# Nanobody interface with a Parafilimonas ketosteroid isomerase homolog

The target was a ketosteroid isomerase homolog from Parafilimonas. Its binding site spanned strands, adjoining loops and some helical surface, mixing hydrophobic, polar and charged side chains.

Target sequence: MLMAATVNAAFSQNDDKANVLAVERNVADAFSKHSIPTLLAIFTDDATIITPSGQLITKQQLQHRAQPINGLTLSDMQVKIKGNIAIVTGMQTETGKDASGGPYSLKSYFTDVLERKNGAWLITASQATPVQ

Starting nanobody: QVQLVESGGGLVQAGGSLRLSCAASGITFSRYITAWYRQDPGKQRALVARIYRLGYKLYDDSVKGRFTISRDNAKNTVHLQMNSLKPEDTAVYYCNADRDYTPDNYWGQGTQVTVSS

A model of the two together, with the target as the first chain:
Amino acid sequence: MLMAATVNAAFSQNDDKANVLAVERNVADAFSKHSIPTLLAIFTDDATIITPSGQLITKQQLQHRAQPINGLTLSDMQVKIKGNIAIVTGMQTETGKDASGGPYSLKSYFTDVLERKNGAWLITASQATPVQ
Amino acid sequence: QVQLVESGGGLVQAGGSLRLSCAASGITFSRYITAWYRQDPGKQRALVARIYRLGYKLYDDSVKGRFTISRDNAKNTVHLQMNSLKPEDTAVYYCNADRDYTPDNYWGQGTQVTVSS
């Protein structure tokens, strides 16, 4: 049936924004649950990450965080799809324990760039900027 | 070997000011998140002020508008200007340097601040 193949392709295209948002929520969940394998799978091998503290890191360095994040929540996300590239902007709130073991909270604006590889969306660049 | 050395504590009357200093050897503060913490007897150290590598500053709500954290990269020092001091500010104050994606977490020995009413 010729129409069955066309329907599947159209359905897959309609999911792009939803799939990109699901990746962002999966990142936040993986940080909150301390899931290093999930974090490494979500980023491309050559991803560049600029943390709220101003460090430029690779995805492999994510596993060496001295004080893990206890929670990461995302809000106000907007998604732009440009073929195999997606740009997400939004607000993130990071909570965790500081160097003494006491609680902290940090709000940042973020921009993530994602690329589609082999049918999956992966983050290839990420930057967060703290707000007051 | 890394050493952080605090100075500038002491006894001061309420309403007065103190300036705490922290000098580092063995590390360069500009590569670290640096902070001042306070400790009351029997309690966990609590954040007072933090300065991130690129200059973003965070303060505990109780000290906003009274305390200012700063970093002098040329002297490799971090400071806490403490104005309008209250008896509740009495504590041992500690300098801290850490970096998120390494095990580095360095502390000074502390300096006593005592604010009399």
């Amino acid at each position: 049936m010729l129409m069955a193949a066309t329907v599947n392709a159209a359905f897959s295209q309609n999911d792009d924004k939803a799939n990109v948002l699901a990746v962002e929520r999966n990142v936040a969940d993986a940080f909150s649950k301390h899931s290093i394998p999930t974090l490494l799978a979500i980023f491309t091998d050559d991803a560049t990450i600029i943390t709220p503290s101003g460090q430029l890191i690779t995805k492999q360095q994510l596993q060496h965080r001295a004080q893990p994040i206890n929670g990461l929540t995302l809000s106000d996300m907007q998604v732009k799809i440009k073929g195999n590239i997606a740009i997400v902007t939004g607000m993130q709130t990071e909570t965790g324990k500081d160097a003494s073991g006491g609680p902290y909270s940090l709000k940042s604006y973020f921009t993530d760039v994602l690329e589609r590889k082999n049918g999956a969306w992966l983050i290839t660049a990420s930057q967060a900027t703290p707000v007051q | 070997q890394v050493q952080l050395v605090e100075s500038g504590g002491g006894l001061v009357q309420a309403g007065g000011s103190l300036r705490l200093s922290c000098a580092a050897s063995g590390i360069t503060f500009s590569r670290y998140i640096t902070a001042w913490y306070r400790q009351d007897p029997g309690k966990q150290r609590a954040l007072v002020a933090r300065i991130y590598r690129l200059g973003y500053k965070l303060y505990d709500d109780s000290v906003k508008g009274r305390f200012t954290i700063s970093r002098d990269n040329a002297k490799n020092t971090v400071h806490l200007q403490m104005n309008s001091l209250k008896p509740e500010d009495t504590a041992v104050y500690y300098c801290n340097a850490d970096r998120d994606y390494t095990p580095d977490n360095y502390w000074g020995q502390g300096t006593q601040v005592t604010v009399s009413s």

All structures and binding outcomes here were computed, not measured. Numbering runs sequentially along each chain, without an antibody scheme. Each step was made on the best design so far and compared with it.

## CDR3 and the neighbouring CDR1 and CDR2 contacts

Step 1 combined I33L+Y52R+Y101W. Binder Ile33 and Tyr52 rested on target Ser53, while binder Tyr101 lay against target Thr51, Ile57, Gln61 and Leu62 and hydrogen-bonded to Arg65. According to the model, the combination likely diminished binding greatly, and it was dropped. No reliable pose emerged, and no single mutation could be blamed.

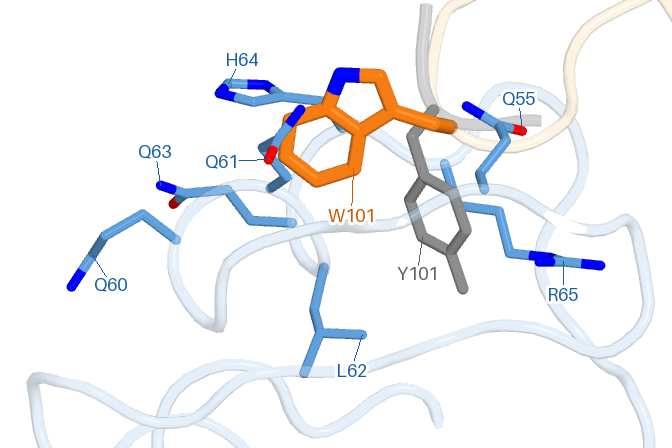
Y101W overlaid on the earlier pose, with the old side chain gray, the new one orange, and target residues including Gln61, Leu62 and Arg65 blue. Throughout, dashed lines are the polar contacts of just the one model drawn; some don't hold up in repeat predictions, and the text doesn't count them.

Step 2, Y101S, changed only that CDR3 tyrosine. Owing to this mutation, the predicted complex weakened sharply. The binder could not be placed with confidence, probably because serine was too small to cover the surface under the ring.

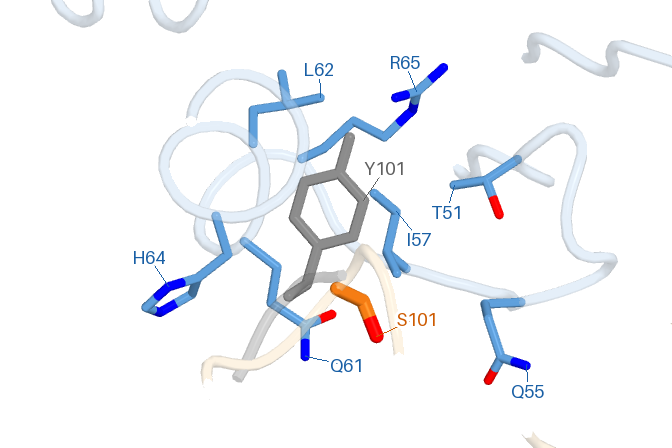
Y101S with target Thr51, Ile57, Leu62 and Arg65.

Step 3 was D100N. Binder Asp100 formed a salt bridge with target Arg65, and its backbone hydrogen-bonded to target Gln55 and Ala66. With this mutation, the target was expected to find the binder a looser partner. The pose was uncertain, but asparagine is close to aspartate in size, which suggested that the negative charge mattered.

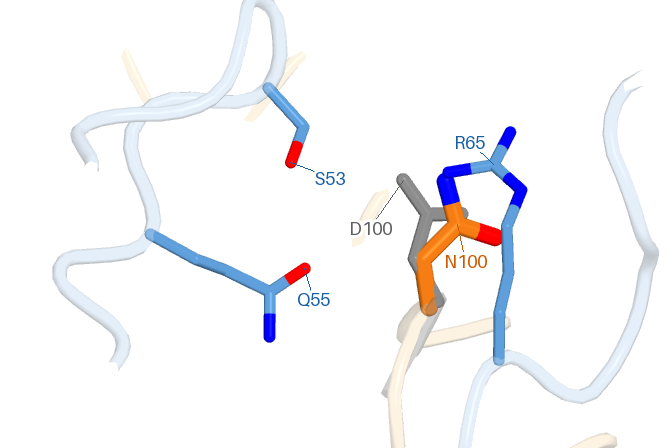
D100N with target Ser53, Gln55 and Arg65.

## CDR2 against a target strand and the C-terminus

Step 4 examined R53I. Binder Arg53 hydrogen-bonded to the backbone of target Gly54 and leaned on Gln55. Predicted binding was greatly enhanced, and the mutation was kept. Ile53 lay across target Ser53, Gly54 and Gln55 and made a backbone-to-backbone hydrogen bond with Ser53. Binder Arg99 also reached target Gln55, although binder Tyr37 and Tyr56 lost their bonds to the backbones of target Ala99 and Val131. The compact, branched side chain may have let the two main chains settle together.

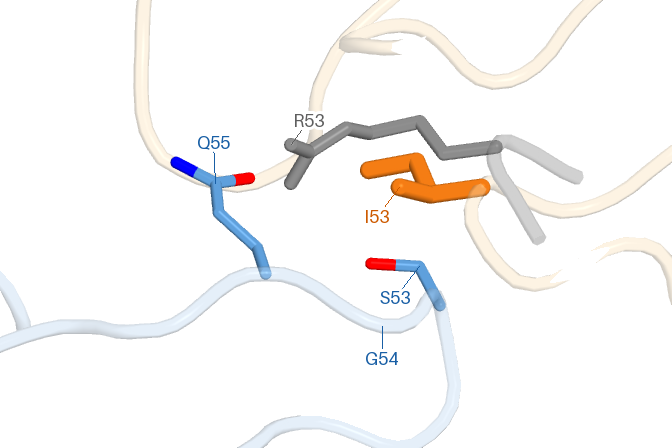
R53I with target Ser53, Gly54 and Gln55.

Step 5 was Y56F. Binder Tyr56 covered target Pro130, Val131 and Gln132 and hydrogen-bonded to the Gln132 backbone. The model indicated that the mutation likely enhanced binding, so it was carried forward. Phe56 touched the same three residues without the hydrogen bond, implying that the ring supplied the useful contact.

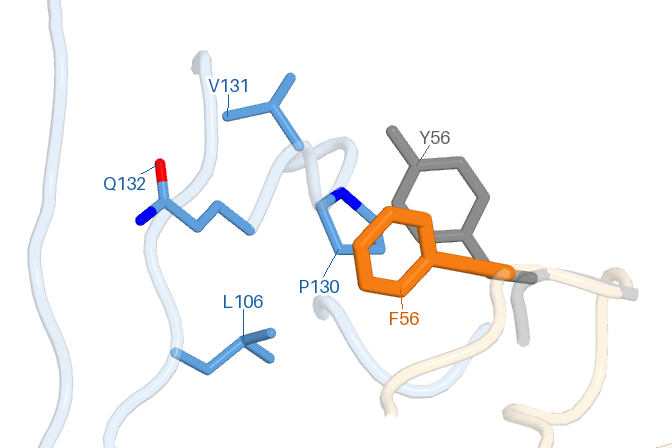
Y56F with target Leu106, Pro130, Val131 and Gln132.

## CDR3 and the margins near target Ala99 and Leu106

Step 6 combined L58S+N96D+Y101H. Binder Leu58 grazed target Leu106 and Gln132, binder Asn96 grazed target Ala99, and binder Tyr101 sat against target Thr51, Ile57, Leu62 and Arg65. With these mutations, the modelled complex weakened severely and had no dependable pose. Step 2 made the loss of tyrosine a plausible cause, but the effects were not separated.

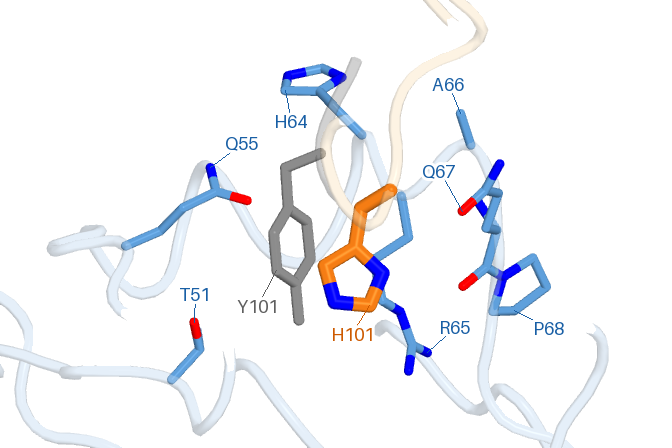
Y101H overlaid on the earlier pose, with target Thr51, Gln55, His64 and Arg65.

Step 7, N96I, changed only the binder asparagine beside target Ala99. The target was predicted to find this variant a much looser partner. Ile96 still hardly reached Ala99. Binder Tyr37 gained a hydrogen bond to target Asp98, but binder Asp100 and Asn105 lost theirs to target Ser53 and Ala99. The damage may have been indirect, through a change in the shape of CDR3.

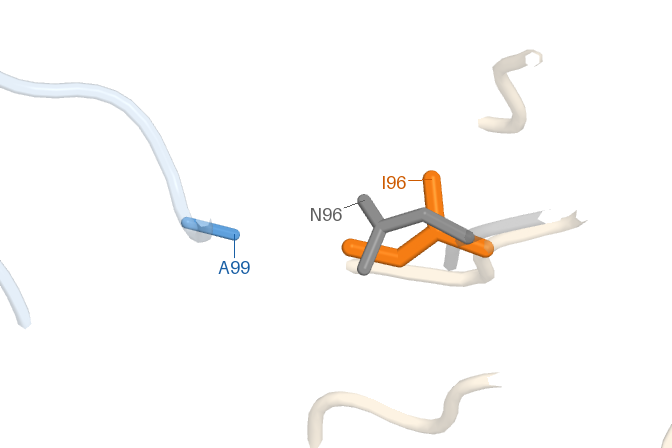
N96I with target Ala99.

Step 8 examined I33V+L58M+D98N. Binder Ile33 touched target Ser53, binder Leu58 skimmed target Leu106 and Gln132, and binder Asp98 rested on target Ala99. Computed binding was enhanced, and all three mutations were kept. Val33 eased away from Ser53, Met58 added a faint contact with target Ser105, and Asn98 stayed on Ala99. Binder Tyr37 gained a hydrogen bond to target Asp98, while binder Asp100 lost one to target Ser53. Removing a negative charge near the target's Asp98 loop may have helped, though none of the mutations was tested alone.

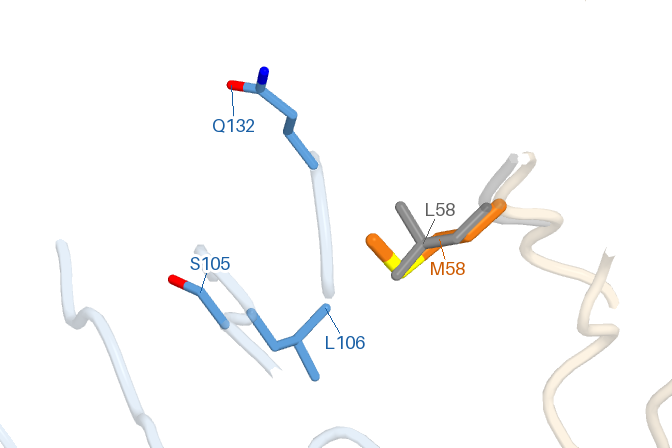
L58M with target Ser105, Leu106 and Gln132.

## CDR3 between target Gln55 and Ala66

Step 9 was Y101M. Binder Tyr101 contacted target Thr51, Ile57 and Leu62 and hydrogen-bonded to Arg65. By the model's account, the mutation likely diminished binding. Met101 still met Ile57, Leu62 and Arg65 but lost Thr51 and the hydrogen bond, and contacts gained elsewhere with target Ser53 and Gln132 did not compensate. A flexible hydrophobic chain seemed only a partial substitute for the ring.

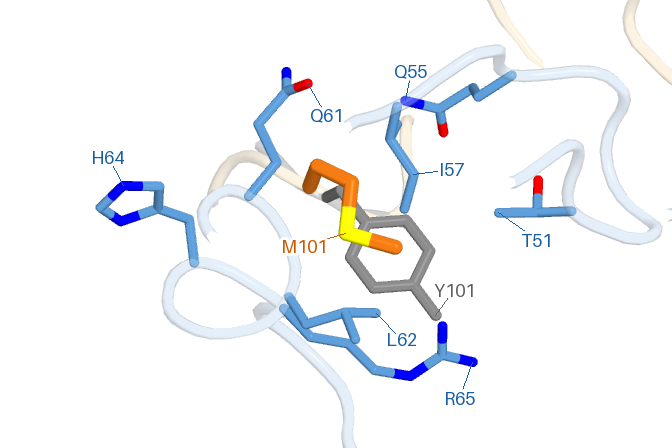
Y101M with target Thr51, Ile57, Leu62 and Arg65.

Step 10 was T102N, at a binder threonine that only brushed target His64 and Ala66. Owing to this mutation, the predicted complex strengthened, and the variant became the best design so far. Asn102 lay against target Gln61 and formed a main-chain hydrogen bond with the His64 backbone, while binder Pro103 settled onto target Ala66. Asparagine tolerates more backbone shapes than threonine, which may have let the loops fit more closely.

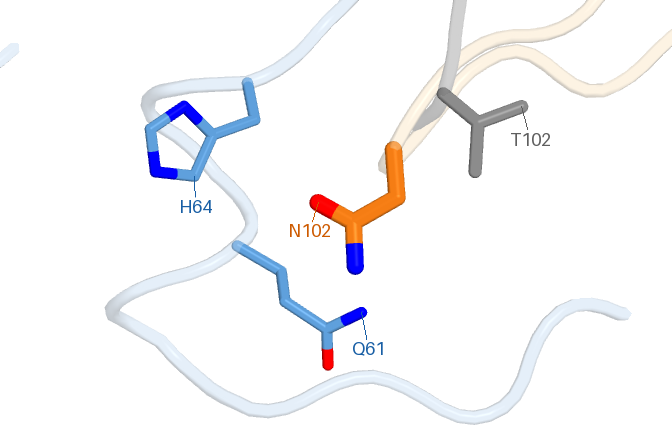
T102N with target Gln61 and His64.

Step 11 was Y101E. Binder Tyr101 now engaged target Gln55 as well as Thr51, Ile57, Leu62 and Arg65. With glutamate there, the target was expected to find a far looser partner. Glu101 made only glancing contacts, and binder Asp100 lost its salt bridge to target Arg65, despite some gains elsewhere. A carboxylate probably suited this partly hydrophobic patch poorly, even with an arginine nearby.

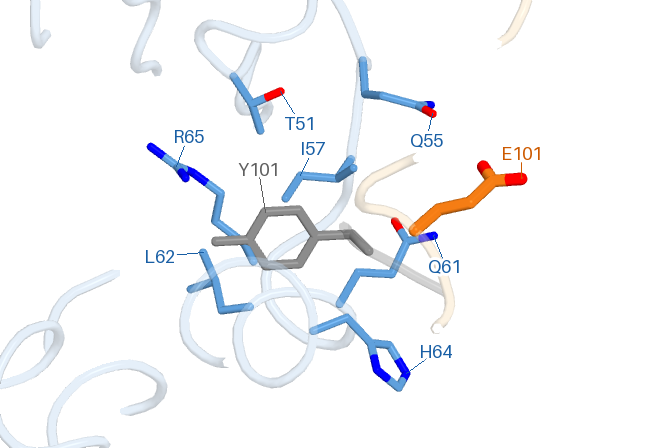
Y101E with target Gln55, Ile57, Leu62 and Arg65.

Step 12 examined R99L, where the binder arginine lay against target Gln55. Predicted binding was essentially unaffected, and Arg99 was retained. Leucine made the same contact, suggesting that it depended more on the aliphatic chain than on charge.

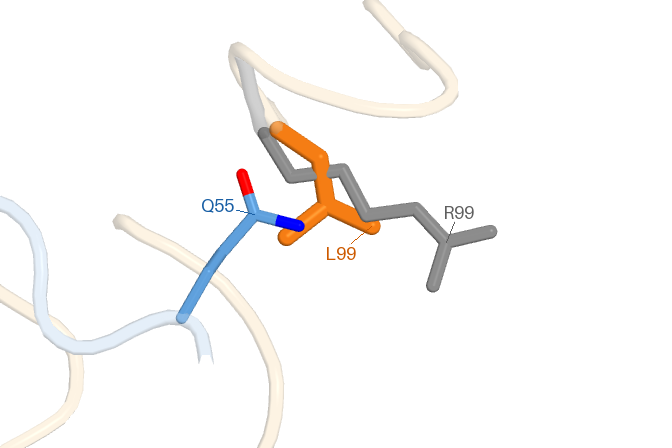
R99L with target Gln55.

## Across the three CDRs

Step 13 combined Y52M+L54H+D100S. Binder Tyr52 touched target Ser53 and Leu106, binder Leu54 touched target Gly54, and binder Asp100 paired with target Arg65. From what the model showed, the set likely diminished binding greatly. The pose shifted, with His54 bonding to the backbone of target Pro52 and Met52 losing Leu106. Binder Ser100 kept the backbone hydrogen bonds but not the salt bridge. That loss echoed step 3, although the CDR2 mutations could also have contributed.

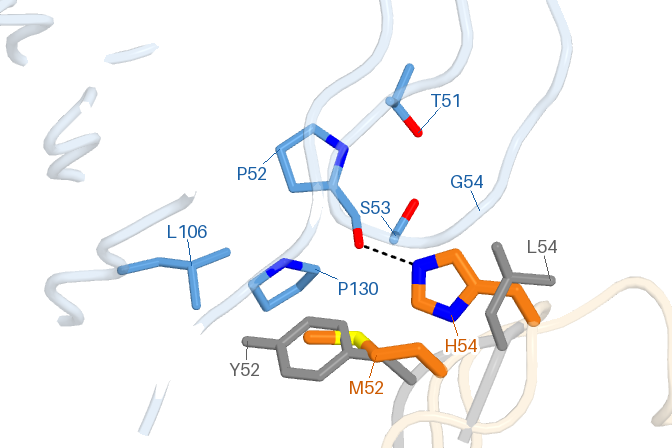
L54H and Y52M with target Pro52, Ser53, Gly54, Leu106 and Pro130.

Step 14 was R31T, at a CDR1 residue with no persistent target contact. The modelled complex stayed about as it was, and the mutation was not adopted. Thr31 made no lasting contact either, presumably because it lay outside the interface.

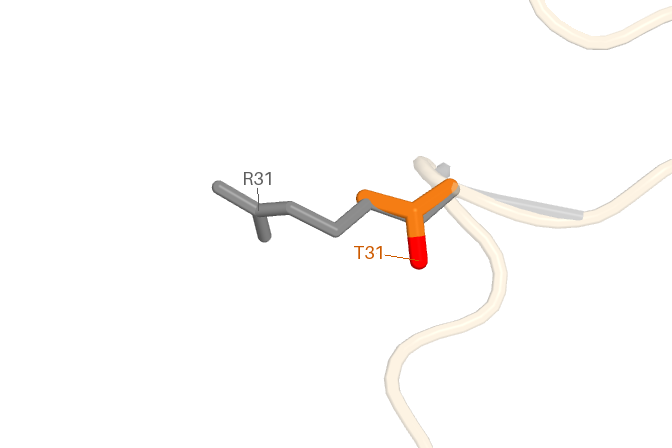
R31T, with no target residue near enough to be drawn.

Step 15 combined I53S+D100E+Y101R. Binder Ile53 lay along target Ser53 to Gln55, while binder Asp100 and Tyr101 both held target Gln55 and Arg65. The target was predicted to find this binder a much looser partner. No trustworthy pose remained. Lost packing and a positive charge beside Arg65 were both possible causes.

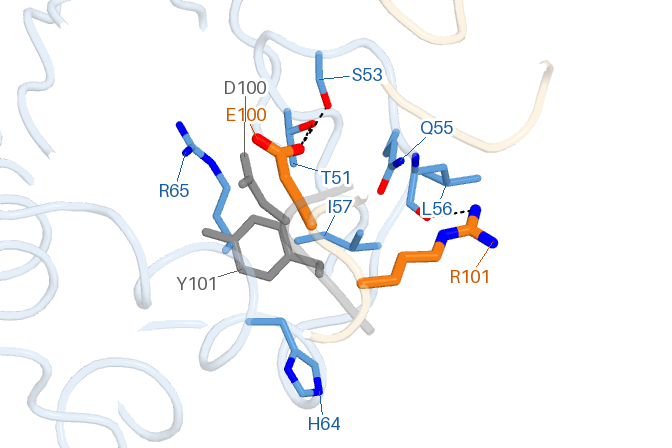
Y101R and D100E with target Thr51, Gln55, Ile57 and Arg65.

Step 16 examined R50G+Y52W+M58L. Binder Arg50 formed a salt bridge with target Asp98, binder Tyr52 met target Ser53 and Leu106, and binder Met58 skimmed target Ser105 and Leu106. Computed binding was diminished. Gly50 and Leu58 had no stable contacts, Trp52 kept only Ser53, and binder Tyr37 lost its hydrogen bond to target Asp98. Depriving that aspartate of two partners was a plausible cause, but R50G was not tested alone.

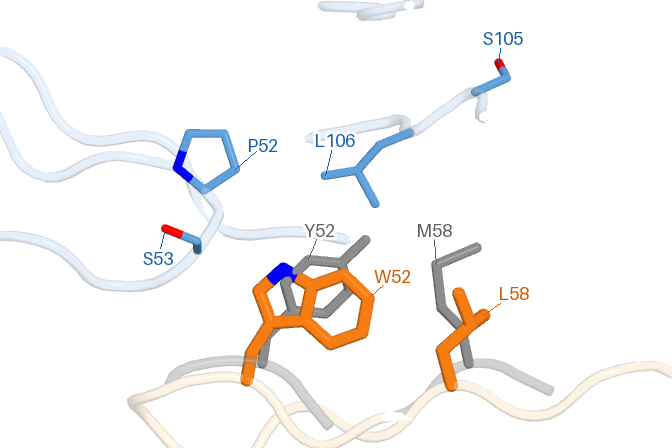
Y52W and M58L with target Pro52, Ser53, Ser105 and Leu106.

Step 17 was R99H, again at the binder arginine resting on target Gln55. The model suggested that it likely diminished binding, and it was dropped. His99 still touched Gln55, but binder Tyr37 lost its bond to target Asp98 and binder Pro103 left target Ala66. Since leucine had been tolerated, the ring's shape seemed a likelier cause than the missing charge.

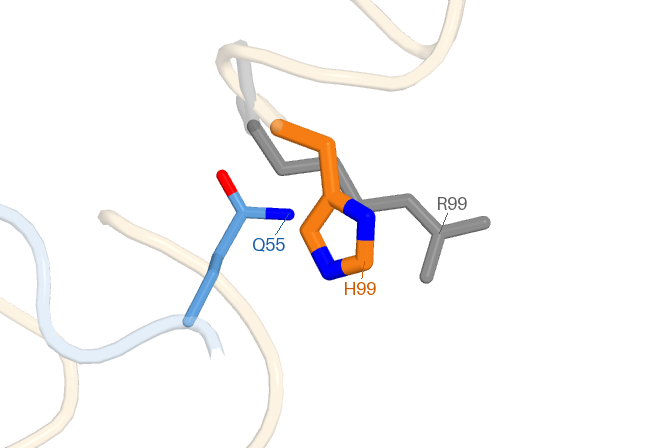
R99H with target Gln55.

## The whole interface

The best design overall came from step 10 and carried I33V+R53I+Y56F+L58M+D98N+T102N. It was predicted to bind far better than the starting nanobody, with a confidently modelled interface.

Final nanobody: QVQLVESGGGLVQAGGSLRLSCAASGITFSRYVTAWYRQDPGKQRALVARIYILGFKMYDDSVKGRFTISRDNAKNTVHLQMNSLKPEDTAVYYCNANRDYNPDNYWGQGTQVTVSS

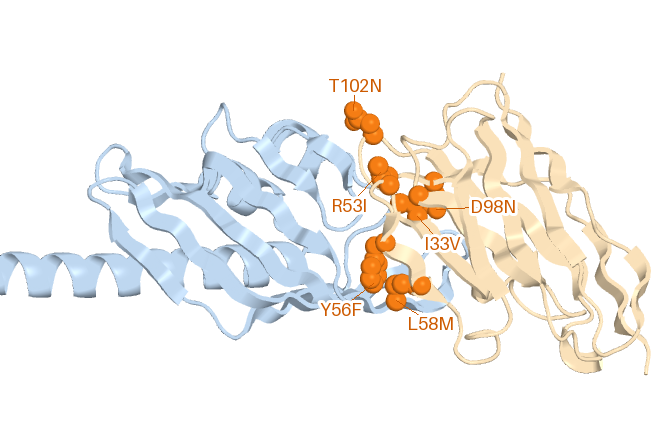
The final complex, with the target pale blue, the binder pale orange and side chains that differ from the start as orange spheres.

The predictions favored a binder anchored through CDR3, with Tyr101 covering the patch around target Ile57 and Leu62, a negatively charged Asp100 paired with target Arg65, and Asn102 meeting the target His64 backbone. In CDR2, they favored a compact hydrophobic Ile53 along target Ser53 to Gln55 and a plain aromatic Phe56 at the target's C-terminus. The best model also kept binder Arg50 and Tyr37 as polar partners for target Asp98, with binder Asn105 and Trp107 against target Ala99. Binder Val33, Met58 and Asn98 were supported only as a group.

The predictions argued against small, acidic or flexible replacements for binder Tyr101, neutralizing binder Asp100, and placing histidine at binder position 99, where leucine was tolerated. Sparse contact did not guarantee freedom to mutate: binder position 31 accepted threonine, but isoleucine in place of binder Asn96 sharply weakened predicted binding.